The target was a thioredoxin-like fold domain-containing protein from Eubacteriales.

Target sequence: MKEILMMKLESCPYCHQALDMMEELKREQPEYKNIPVKMVNEDEDTELSESLDYWYVPTFYVDGKKLHEGVPTKEKIKKVFEGALKE

Starting antibody Fv, with heavy and light chains each numbered sequentially: VH: EVQLVQSGAEVKKPGSSVKVSCKASGGTFSDGPHSWVRQAPGQGLEWMGGIFLLYGAINYAQKFQGRVTITADESTSTAYMELSSLRSEDTAVYYCARLDPDFEFRISWGQGTLVTVSS VL: NFMLTQPHSVSESPGKTVTISCTRSSGYILRRYLYWYQQRPGSAPTTVIYRGDKRPSGVPDRFSGSIDSSSNSASLTISGLKTEDEADYYCQSVRVNTMYAVFGGGTKLTVL

The structures and binding effects described here, however plausible, were computed and not measured.

The first mutant carried phenylalanine in place of heavy Tyr55, asparagine in place of light Leu30 and glutamine in place of light Asn97. These substitutions were predicted to render the antibody a more potent binder than the starting design. In CDR-H2, heavy Phe55 still lay against target Tyr14, Tyr56 and Val71, although the tyrosine's hydrogen bonds were gone. In CDR-L1, light Asn30 exchanged contact with target Thr46 and Glu50 for a hydrogen bond to target Ser49, perhaps a better match for this polar helix. In CDR-L3, light Gln97 preserved a hydrogen bond to the backbone of target Val57. The contributions could not be separated here, and the whole mutant became the template for further substitutions.

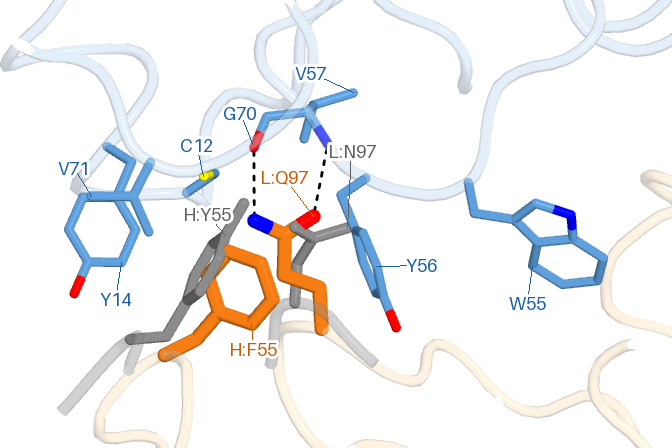
Phenylalanine in place of heavy Tyr55 and glutamine in place of light Asn97, near target Tyr14, Tyr56, Val57 and Val71, with old side chains gray, new ones orange and target residues blue. Dashes in these pictures mark polar contacts in a single prediction; some don't hold up in repeat predictions, and the text doesn't count them.

With tryptophan in place of heavy Phe105, threonine in place of light Tyr28 and lysine in place of light Asn30, predicted binding came out about equal to that of the template. Heavy Trp105, in CDR-H3, maintained contact with target Trp55 and Tyr56, as light Thr28 did with target Thr46. Light Lys30 gave up the hydrogen bond to target Ser49 but bonded to the backbone of target Glu42 and formed a salt bridge with target Asp43. Gains and losses may have cancelled, and the template was kept.

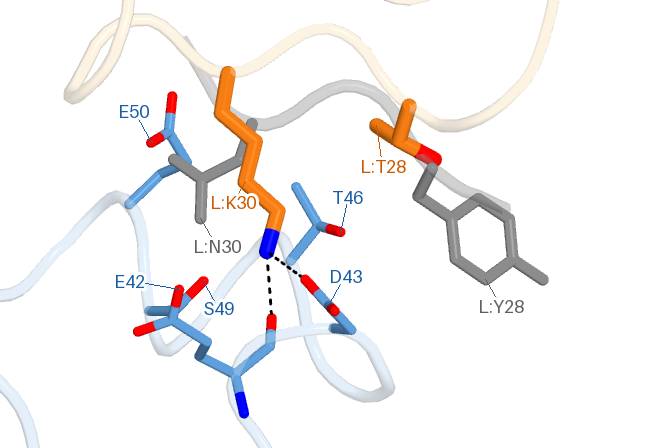
Lysine in place of light Asn30 and threonine in place of light Tyr28, near target Glu42, Asp43, Thr46 and Ser49.

When glutamate stood in place of heavy Phe52 and tyrosine in place of light Arg95, computed binding fell. Heavy Glu52 offered target Tyr56 a hydrogen bond where an aromatic ring had rested against it. Light Tyr95 hydrogen-bonded to target Asp43 but lacked the arginine's salt bridges to target Glu42 and Asp43 and its contact with target Leu9. Losing either ring packing or charge pairing could have been responsible, and neither substitution was retained.

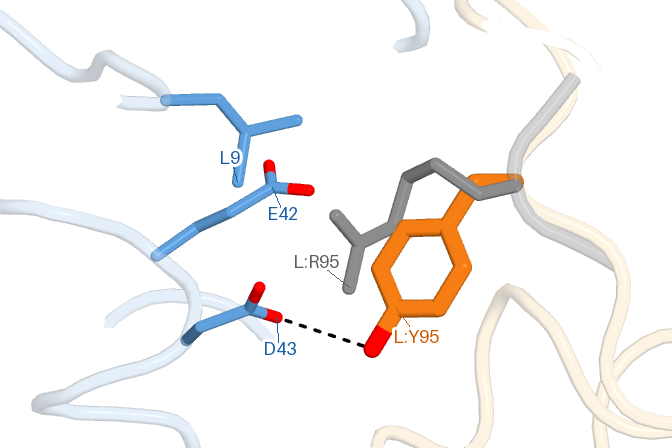
Tyrosine in place of light Arg95, near target Leu9, Glu42 and Asp43.

Carrying only asparagine in place of light Gln97, the next mutant was expected to attach less firmly than the template. Both amides hydrogen-bonded to the backbone of target Val57, but the shorter asparagine here lay against that valine instead of target Tyr56. This reversion isolated a benefit of glutamine, plausibly its longer reach, and light Gln97 stayed.

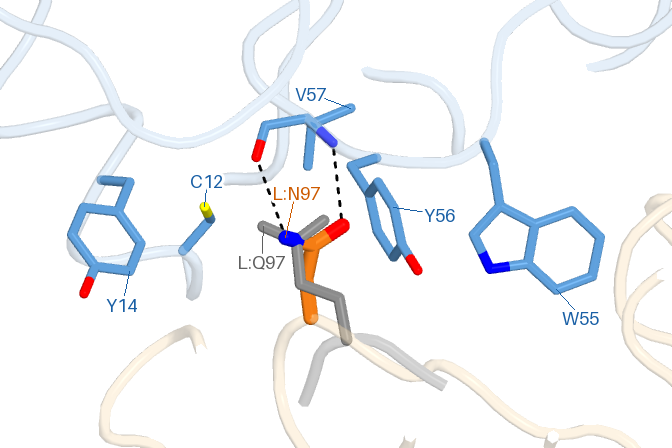
Asparagine in place of light Gln97, near target Trp55, Tyr56 and Val57.

Histidine in place of heavy Phe52, phenylalanine in place of heavy Leu54 and leucine in place of light Arg95 were predicted to render the antibody far less potent at binding. The complex could not be modelled reliably, so the new contacts were unknown. The mutant lacked both the phenyl ring that had met target Tyr56 and the charge that had paired with target Glu42 and Asp43, and it was set aside.

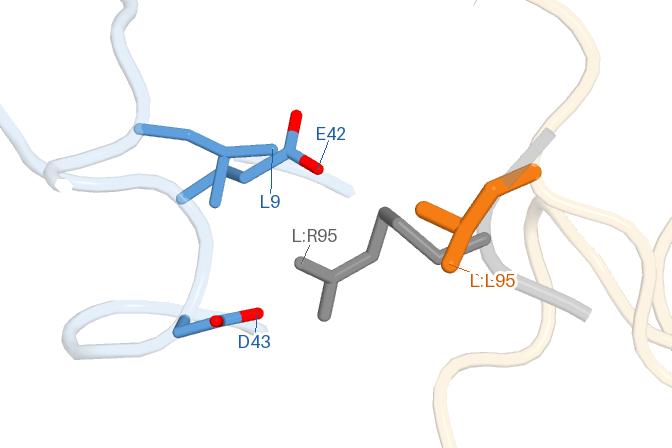
Leucine in place of light Arg95, with target Leu9, Glu42 and Asp43.

With glycine in place of heavy Phe55 and phenylalanine in place of light Tyr28, modelled binding came out weaker than for the template. Light Phe28 still touched target Thr46, whereas heavy Gly55 only grazed target Tyr14 and no longer reached target Tyr56 or Val71. New backbone hydrogen bonds from heavy Asp31 and Leu54 apparently did not make up for the missing ring. The template was unchanged.

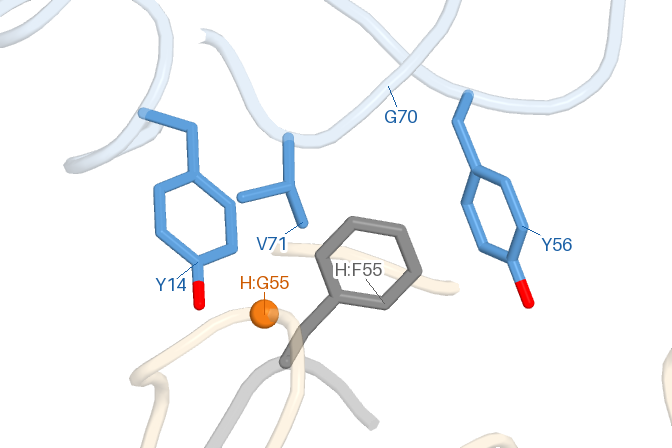
Glycine in place of heavy Phe55, with target Tyr14, Tyr56, Gly70 and Val71.

Once leucine was in place of heavy Phe55, histidine in place of light Arg95 and isoleucine in place of light Thr98, predicted binding fell. Heavy Leu55 made a backbone hydrogen bond to target Tyr14 but did not reproduce the ring's packing. Light His95 stayed against target Leu9, with a hydrogen bond to target Glu42 replacing the salt bridges, while light Ile98 remained peripheral. A mostly neutral histidine probably suited the acidic patch less well than arginine. None of these substitutions was kept.

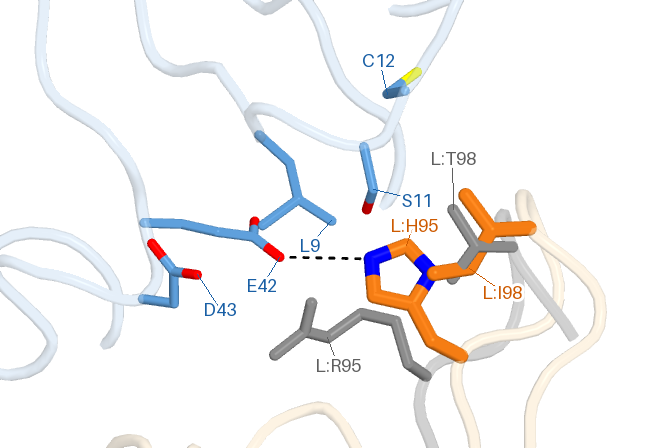
Histidine in place of light Arg95 and isoleucine in place of light Thr98, near target Leu9, Ser11, Glu42 and Asp43.

Carrying asparagine in place of heavy Asp31, isoleucine in place of heavy Leu54 and lysine in place of light Ile29, the antibody was expected to attach less firmly. All three positions only skimmed the target before and after. The effect may have been indirect, since light Tyr28, Arg32 and Arg95 lost their packing against target Thr46, Trp55 and Leu9, respectively. The template was retained.

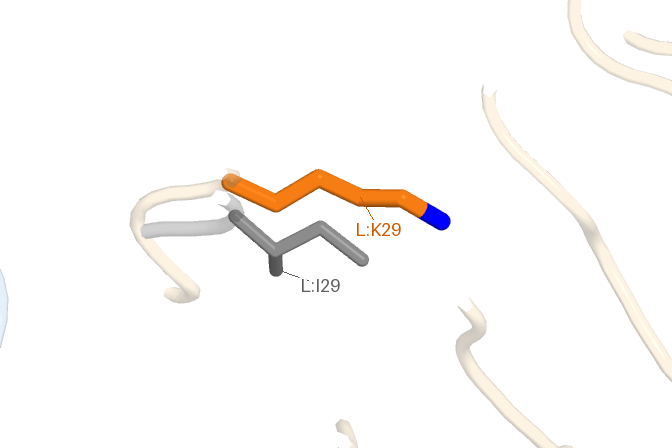
Lysine in place of light Ile29, with no target residue near enough to be drawn.

Isoleucine in place of both heavy Phe52 and heavy Phe105, together with arginine in place of light Tyr28, lowered the predicted binding potency. Heavy Ile52 still met target Tyr56, and light Arg28 still met target Thr46. Heavy Ile105 reached target Trp55 but no longer Tyr56, suggesting that a branched aliphatic side chain covered this aromatic pair less well. The mutant was not carried forward.

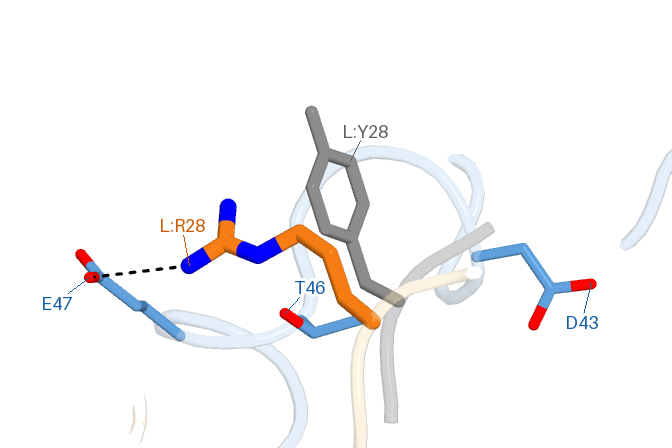
Arginine in place of light Tyr28, near target Asp43, Thr46 and Glu47.

With lysine in place of light Arg32, computed binding came out stronger than for the template. Lysine preserved the hydrogen bonds to the backbone of target Ser49, Leu52 and Tyr54, while giving up a bond to that serine's side chain and contact with target Trp55. The contacts alone did not explain the gain, although a compact ammonium group may have fitted among the backbone carbonyls better than a broad guanidinium. This mutant became the template.

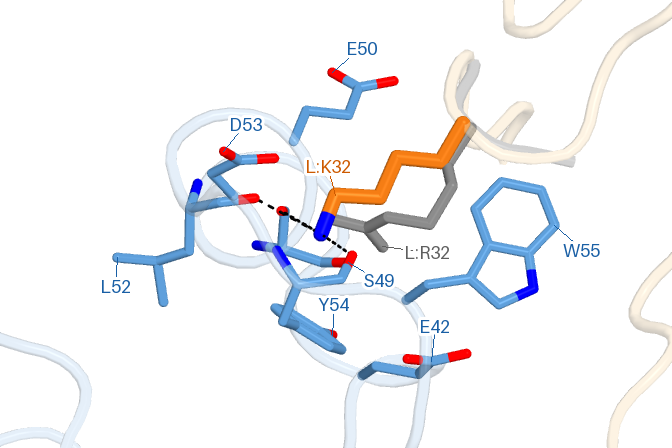
Lysine in place of light Arg32, near target Ser49, Leu52, Tyr54 and Trp55.

When arginine stood in place of heavy Ser30 and leucine in place of light Asn30, predicted binding fell sharply. Neither residue at heavy position 30 made lasting contact with the target. Light Leu30 leaned on target Thr46 but could not hydrogen-bond to target Ser49. That loss was a plausible cause, though an indirect effect of the arginine could not be excluded. Both substitutions were dropped.

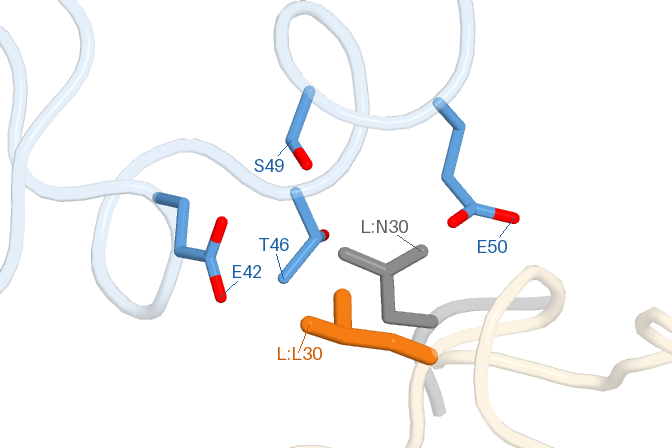
Leucine in place of light Asn30, near target Thr46, Ser49 and Glu50.

Carrying valine in place of heavy Phe105, histidine in place of light Asn30 and tyrosine in place of light Gln97, the antibody was expected to attach far less firmly. Heavy Val105 kept contact with target Trp55 but lost Tyr56, as isoleucine had. Yet light His30 retained the hydrogen bond to target Ser49, and light Tyr97 spread further than glutamine, touching target Leu9 and bonding to the backbone of target Trp55, Tyr56 and Val57. The contacts did not readily explain so large a decline, and the template stood.

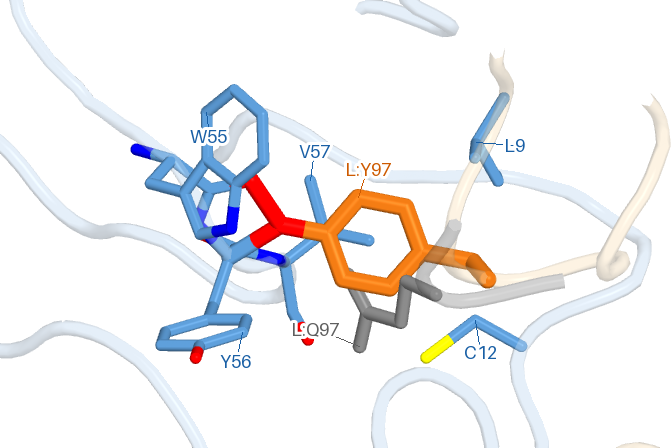
Tyrosine in place of light Gln97, near target Leu9, Trp55, Tyr56 and Val57.

Phenylalanine in place of heavy His34 and isoleucine in place of light Val94 were predicted to render the antibody more potent at binding. Neither position, in CDR-H1 and CDR-L3 respectively, engaged the target steadily before or after, and light Val96 lost contact with target Trp55. Direct contacts therefore offered no explanation, though better packing beneath the binding loops was conceivable. Both substitutions entered the template.

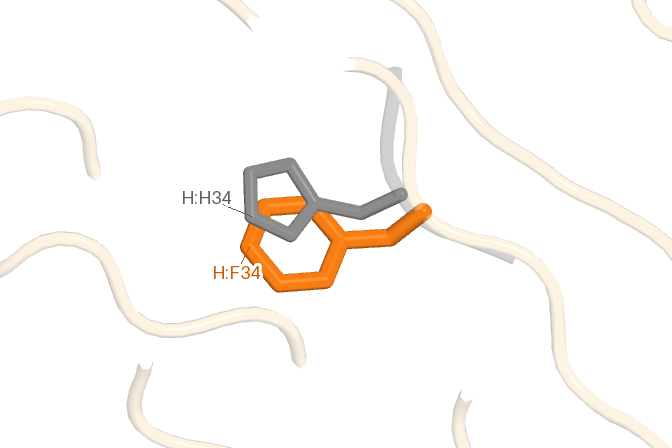
Phenylalanine in place of heavy His34, with no target residue near enough to be drawn.

With tryptophan in place of heavy Pro101 and methionine in place of light Lys32, modelled binding came out far weaker than for the template. Heavy Pro101 had brushed target Tyr56, and the tryptophan found no stable contact. Light Met32 lay against target Ser49 and Tyr54 but could not donate the lysine's hydrogen bonds to the target backbone. This loss probably mattered, although removing proline might also have reshaped CDR-H3. The mutant was discarded.

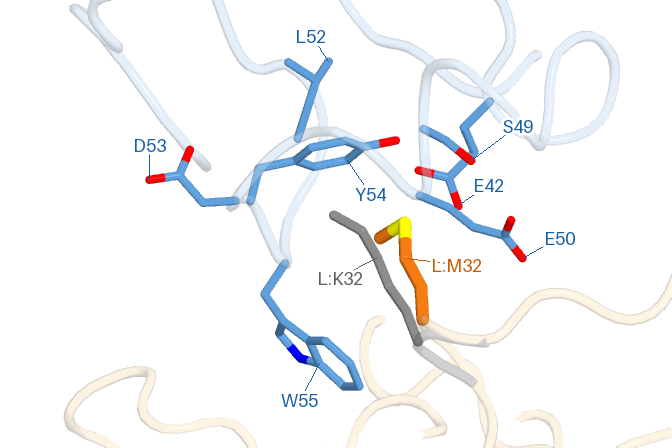
Methionine in place of light Lys32, near target Ser49, Leu52 and Tyr54.

Once arginine was in place of heavy Phe52 and aspartate in place of heavy Leu54, computed binding fell steeply. Heavy Arg52 remained against target Tyr56 and added a hydrogen bond to it, while heavy Asp54 was as peripheral as the leucine had been. Stripping water from charged groups beside this aromatic surface may have cost more than the new bond returned. Neither substitution was adopted.

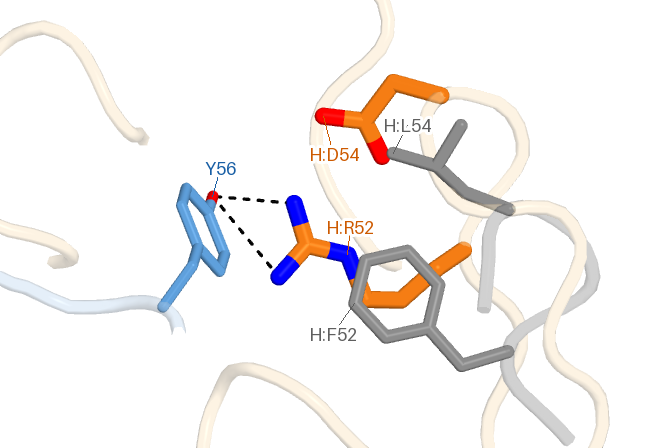
Arginine in place of heavy Phe52 and aspartate in place of heavy Leu54, near target Tyr56.

The best design overall thus differed from the start by heavy Phe34 and Phe55 and light Asn30, Lys32, Ile94 and Gln97. It was predicted to bind far better than the starting antibody, and its interface was modelled with confidence.

Final design: VH: EVQLVQSGAEVKKPGSSVKVSCKASGGTFSDGPFSWVRQAPGQGLEWMGGIFLLFGAINYAQKFQGRVTITADESTSTAYMELSSLRSEDTAVYYCARLDPDFEFRISWGQGTLVTVSS VL: NFMLTQPHSVSESPGKTVTISCTRSSGYINRKYLYWYQQRPGSAPTTVIYRGDKRPSGVPDRFSGSIDSSSNSASLTISGLKTEDEADYYCQSIRVQTMYAVFGGGTKLTVL

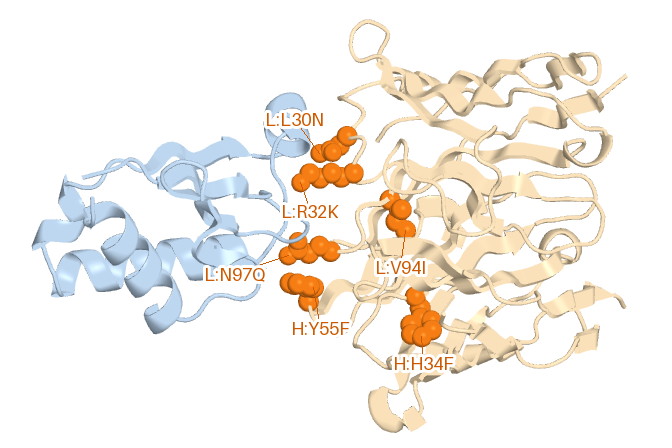
The whole final complex, with the target pale blue, the antibody pale orange and side chains that differ from the start as orange spheres.

The predictions favored aromatic side chains at heavy positions 52, 55 and 105, covering target Tyr14, Trp55, Tyr56 and Val71. On the light chain they favored polar partners: Lys32 for the backbone of target Ser49, Leu52 and Tyr54, Gln97 for the backbone of target Val57, Asn30 for target Ser49, and a positive Arg95 for the acidic patch at target Glu42. Light Tyr28, Arg31, Tyr33 and Arg51 completed the interface, while heavy Phe34 and light Ile94 were favored as a pair outside it. Only the preferences for light Lys32 and Gln97 rested on single substitutions, the others being inferred from combined ones. On that evidence, the predictions disfavored charge at heavy 52 and 54, small or aliphatic residues at heavy 55 and 105, nonpolar residues at light 30 and 32, and loss of the positive charge at light 95.